The target is immunity protein 8 of a Nocardia polymorphic toxin system: MDSSADFGARMVRYTLFVMVPPTDDDSDGFDSFQFVVTGPLLPRAGESLEFDGPGGFSLSLLVIEVTHWFFDAADESGQPFRLVVEAQPVPTGLADAQKLLDPTALEHWIGQHPTLALAA

The starting design is a 70-residue minibinder: MRIFRVKVPRKPGSDAVVLRFDSISSEDASSLRYFVVVSGDNIEAYAKYRGRPIDVEVDDDDYIYLFVDD

The site spans a target β-sheet and neighboring helices. Binder strand 2 pairs with the sheet's edge at target Ser32 and Gln34, while strands 3 and 4 cover a face bearing target Phe17, Trp69 and Phe71. All structures and outcomes here are computed predictions, so experiments might show different effects. Each step alters the baseline, the best design so far.

Step 1 introduces V17P. In this variant, the predicted interaction with the target is weakened. Binder Val17, in strand 2, rests against target Gln34 and shares a backbone hydrogen bond with it. Proline lacks an amide hydrogen and probably disrupts this pairing, although the variant cannot be placed reliably.

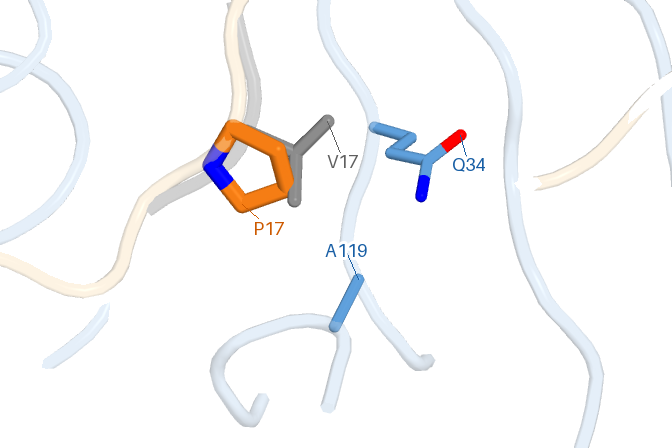
V17P near target Gln34, with the old side chain in gray, the new one in orange and target residues in blue. Here and below, any dashes link polar atoms that lie close in one sampled model; the text follows the consensus of the predictions, so the two can differ.

Step 2 sets L19F against the baseline, and its predicted binding is far superior. Binder Leu19, also in strand 2, touches target Phe17 and pairs with the backbone of Ser32. Phenylalanine keeps both interactions and adds packing against target Ser32, Phe33 and Gln34. The broader ring appears to fill this surface better, even as binder Lys11 loses its salt bridge to target Glu107. L19F is carried forward.

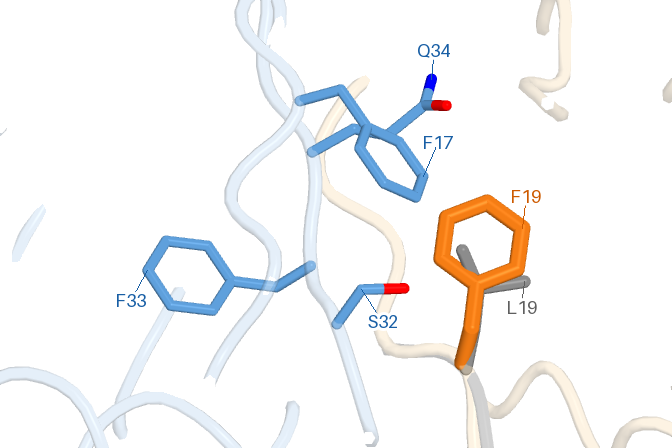
L19F among target Phe17, Ser32, Phe33 and Gln34.

Step 3 combines V18L/F35L, and predicted affinity falls sharply. In the baseline, binder Val18 meets target Leu101, Asp102 and Pro103, while binder Phe35, in strand 3, lies against target Trp69, Arg82 and Val84. Both changes preserve hydrophobicity but alter shape. With no dependable model of the complex, neither can be singled out.

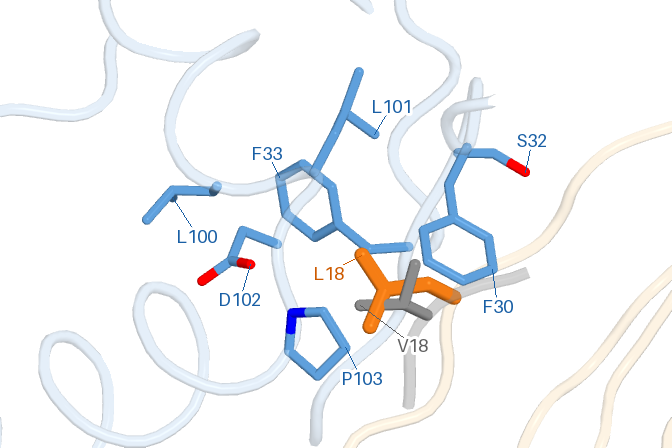
V18L near target Phe33, Leu101 and Pro103.

Step 4 makes Y34W. Bearing this change, the binder is predicted to bind much less strongly. Binder Tyr34, in strand 3, contacts target Phe17 and hydrogen-bonds to Ser32. Tryptophan retains the aromatic contact but loses the bond, which may matter in this baseline; contacts also shift around binder residues 15 to 18.

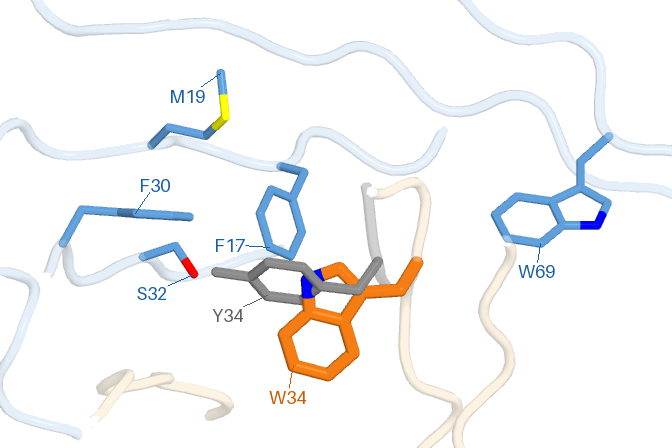
Y34W beside target Phe17, Phe30 and Ser32.

Step 5 tries A47P. Owing to this change, the modelled complex weakens greatly. Binder Ala47 only grazes target Trp69, but it sits in strand 4 between Tyr46 and Lys48, which both lean on that ring. Proline may distort the strand supporting them, though the variant's binding geometry is uncertain.

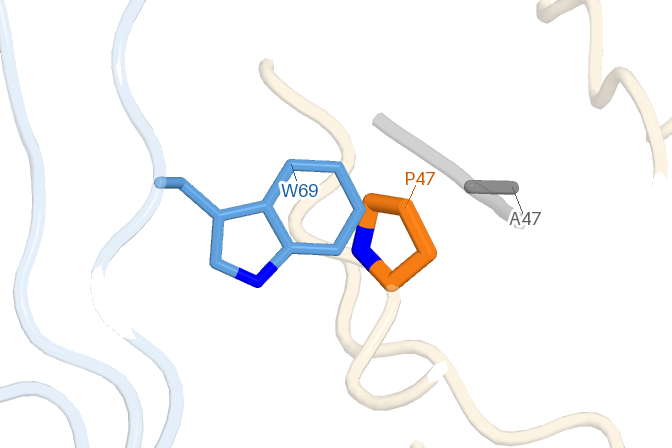
A47P laid onto the earlier design's pose, near target Trp69.

Step 6 introduces F35Q, and the predicted interaction is greatly weakened. No reliable arrangement emerges for the variant. A flexible, polar amide presumably cannot replace the flat ring that binder Phe35 presents to target Trp69, Arg82 and Val84. Unlike step 3, this change isolates the importance of the position.

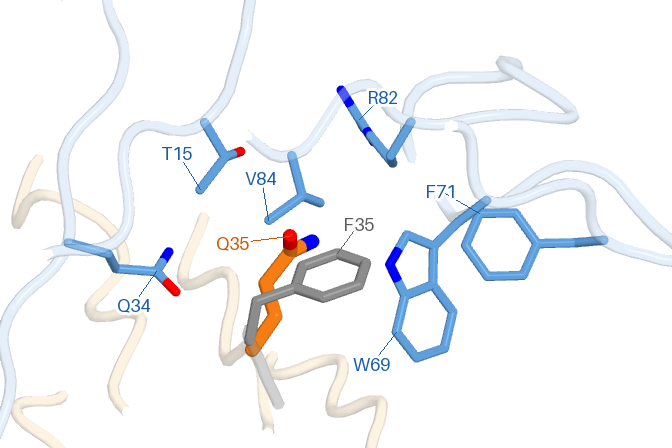
F35Q laid onto the earlier design's pose, near target Trp69, Arg82 and Val84.

Step 7 compares I24M/V36T with the baseline, and computed binding is far inferior. Binder Ile24, in a loop, touches target Gly29 and bonds to the backbone of target Asp28; binder Val36 makes a backbone hydrogen bond to target Gln34. Methionine removes β-branching and threonine adds polarity, but the variant docks too uncertainly to show which matters.

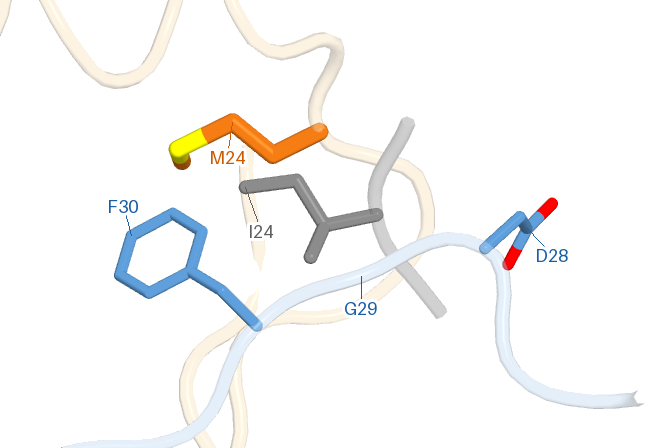
I24M beside target Asp28, Gly29 and Phe30.

Step 8 combines P9M/V18W/V36T, and predicted affinity drops steeply. Binder residue 9 trades target Pro103 for Phe30, and binder Thr36 still bonds to target Gln34. Binder Trp18 newly reaches target Phe30, Phe33 and Leu106, while binder Arg20 loses its bond to the backbone of target Leu101. The bulky indole may displace its neighbors, though any of the three changes could be responsible.

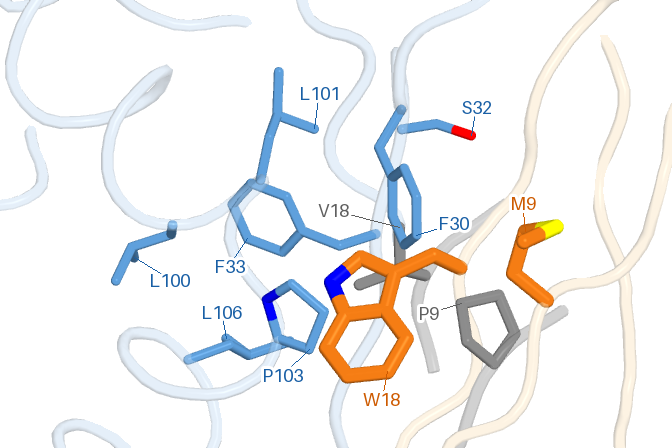
V18W and P9M among target Phe30, Phe33, Pro103 and Leu106.

Step 9 makes F19P/A47R. With these changes, the binder is expected to bind far less strongly, and its placement is unresolved. Proline removes the ring gained in step 2 and probably disturbs pairing with target Ser32. Arginine, bringing bulk and charge near target Trp69, may also contribute.

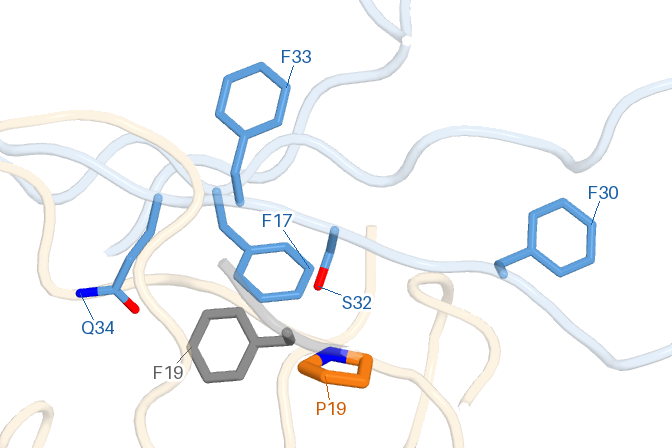
F19P laid onto the earlier design's pose, near target Phe17, Ser32 and Gln34.

Step 10 tries P9L/S39V. Owing to this pair, the modelled complex strengthens. Binder Leu9 keeps proline's contact with target Pro103, and binder Val39, like serine, only brushes target Glu76. Elsewhere, binder Lys48 gains a salt bridge to target Glu65, and binder Phe19 leaves target Phe33. The changed residues' own contacts do not explain the gain, though both may suit their strands better. Both join the baseline.

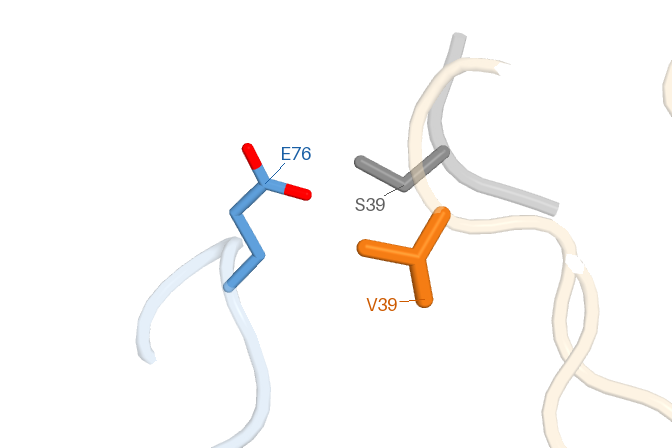
S39V near target Glu76.

Step 11 introduces K11I/F21Y/E44T, and the predicted interaction is strengthened. Where binder Lys11 touches only target Glu107, isoleucine also reaches the nonpolar Pro103 and Leu106 of the same helix. Binder Tyr21 keeps the backbone hydrogen bond to target Asp31 and adds contact with target Asp28 and Gly29. Binder residue 44 stays peripheral. Wider coverage of the helix and loop plausibly explains the gain, and all three changes are retained.

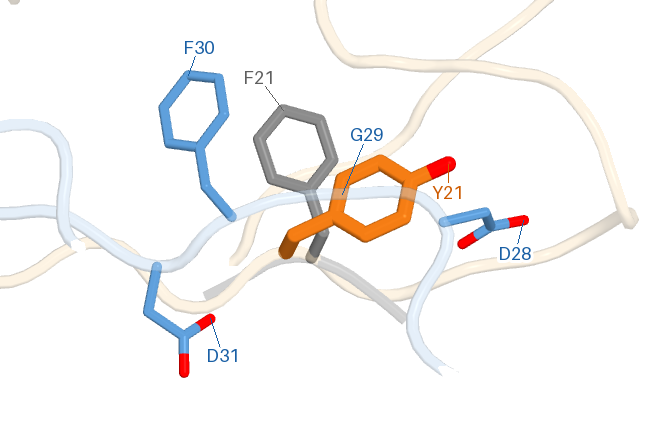
F21Y beside target Asp28, Gly29, Phe30 and Asp31.

Step 12 sets V17K/D28Y/F35Y against the baseline, and predicted binding is far inferior. Binder Lys17 preserves backbone pairing with target Gln34 but loses the packing, and binder Tyr28 finds no lasting partner. Binder Tyr35 leaves the patch formed by target Trp69, Phe71, Arg82 and Val84. Its hydroxyl may be poorly accommodated there, although that change is not tested alone.

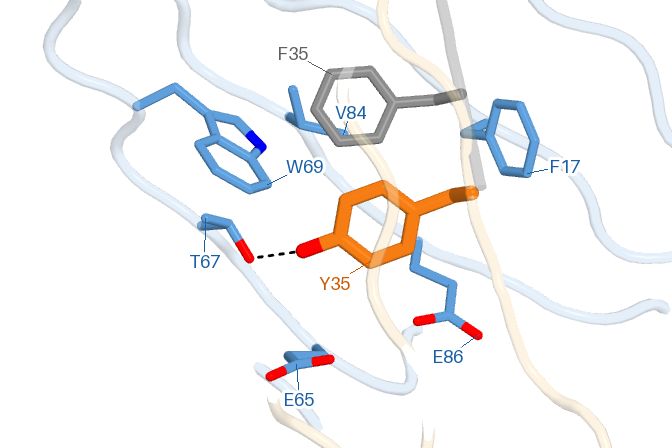
F35Y with the old binder laid onto the new pose, near target Phe17, Trp69 and Glu86.

Step 13 makes N42K, and predicted affinity goes down. Binder Asn42, in strand 4, has no consistent target contact, whereas lysine forms a salt bridge with target Glu76. However, binder Val18, Tyr21 and Ser23 lose contacts with target Leu106, Gly29 and Asp28, respectively. A peripheral charge pair, competing with water, may not repay those losses.

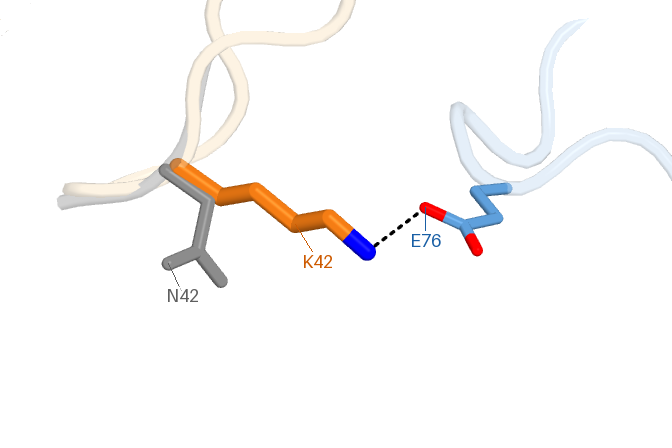
N42K beside target Glu76.

Step 14 combines E27R/F35P. Bearing both, the binder is predicted to hold the target much less strongly. Binder residue 27 gives up only a marginal contact with target Asp28. Binder Pro35 loses the whole patch around target Trp69 and merely skims Phe17. Given step 6, the missing ring is the likelier cause, perhaps compounded by strand distortion.

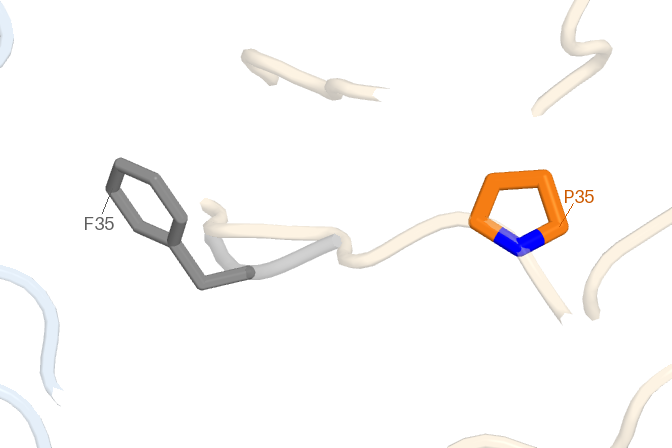
F35P with the old binder laid onto the new pose and no target residue close enough to draw.

Step 15 tries A16V/V17A, and as a result the modelled complex weakens. Binder Ala17 retains both interactions with target Gln34, but binder residue 16 moves from target Phe35 to Leu106. Binder Ile11 loses target Leu106 and Glu107, and binder Asp15 loses its bond to target Gln34. The loop appears to settle less favorably despite some new contacts.

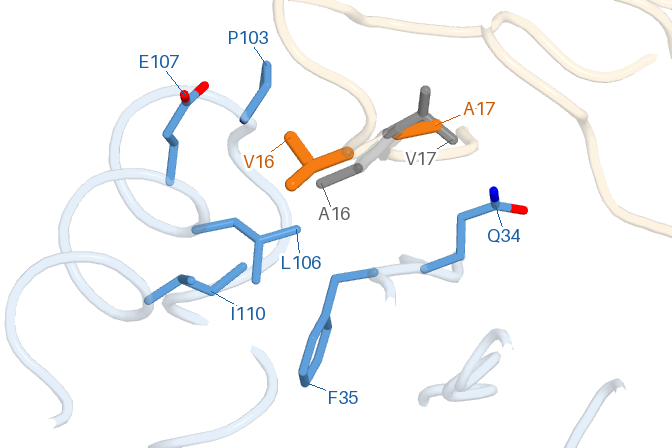
A16V and V17A near target Gln34, Phe35 and Leu106.

Step 16 introduces V17Y/Y34W, and the predicted interaction is roughly preserved. Binder Tyr17 maintains pairing and packing with target Gln34; binder Trp34 keeps target Phe17 but loses Phe30. The contrast with step 4 may reflect context: binder Tyr34 no longer has a bond to target Ser32 to lose, and binder Tyr21 gains one in this variant. Compensation by V17Y is also possible. The baseline stays as it is.

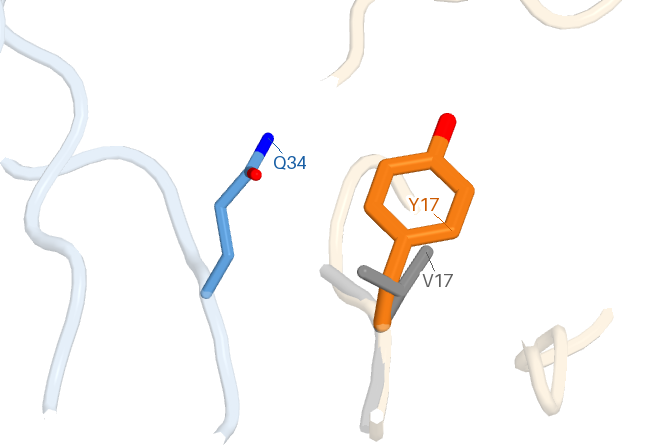
V17Y beside target Gln34.

The best design carries P9L/K11I/L19F/F21Y/S39V/E44T, has a confidently modelled interface and is predicted to bind far better than the start: MRIFRVKVLRIPGSDAVVFRYDSISSEDASSLRYFVVVVGDNITAYAKYRGRPIDVEVDDDDYIYLFVDD

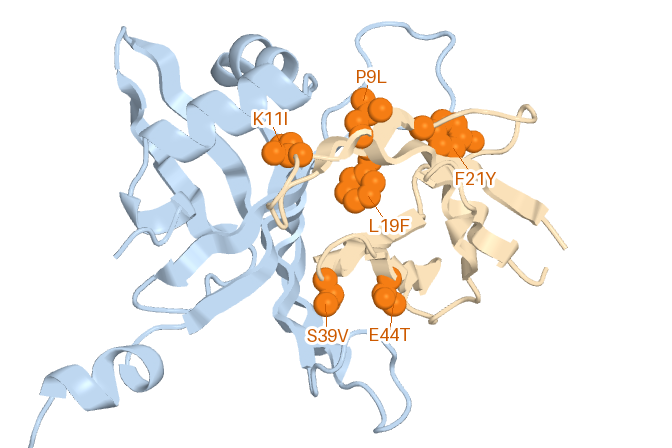
The final complex, with the target in pale blue, the binder in pale orange and changed side chains as orange spheres.

The predictions favor a binder that extends the target's sheet and covers its face with aromatic rings. Binder positions 17 and 19 need backbones able to pair with target Gln34 and Ser32. Phenylalanine is preferred at binder position 19, against target Phe17, and at 35, against target Trp69, Phe71, Arg82 and Val84; every variant replacing binder Phe35 fares much worse. Tyrosine is the safer choice at binder position 34.

With less certainty, because the changes come in groups, the predictions favor aliphatic side chains at binder positions 9 and 11 beside target Pro103, compact residues at 16 and 18, and tyrosine at 21. They discourage introducing proline into the interface strands, or gaining a peripheral salt bridge at the expense of existing contacts.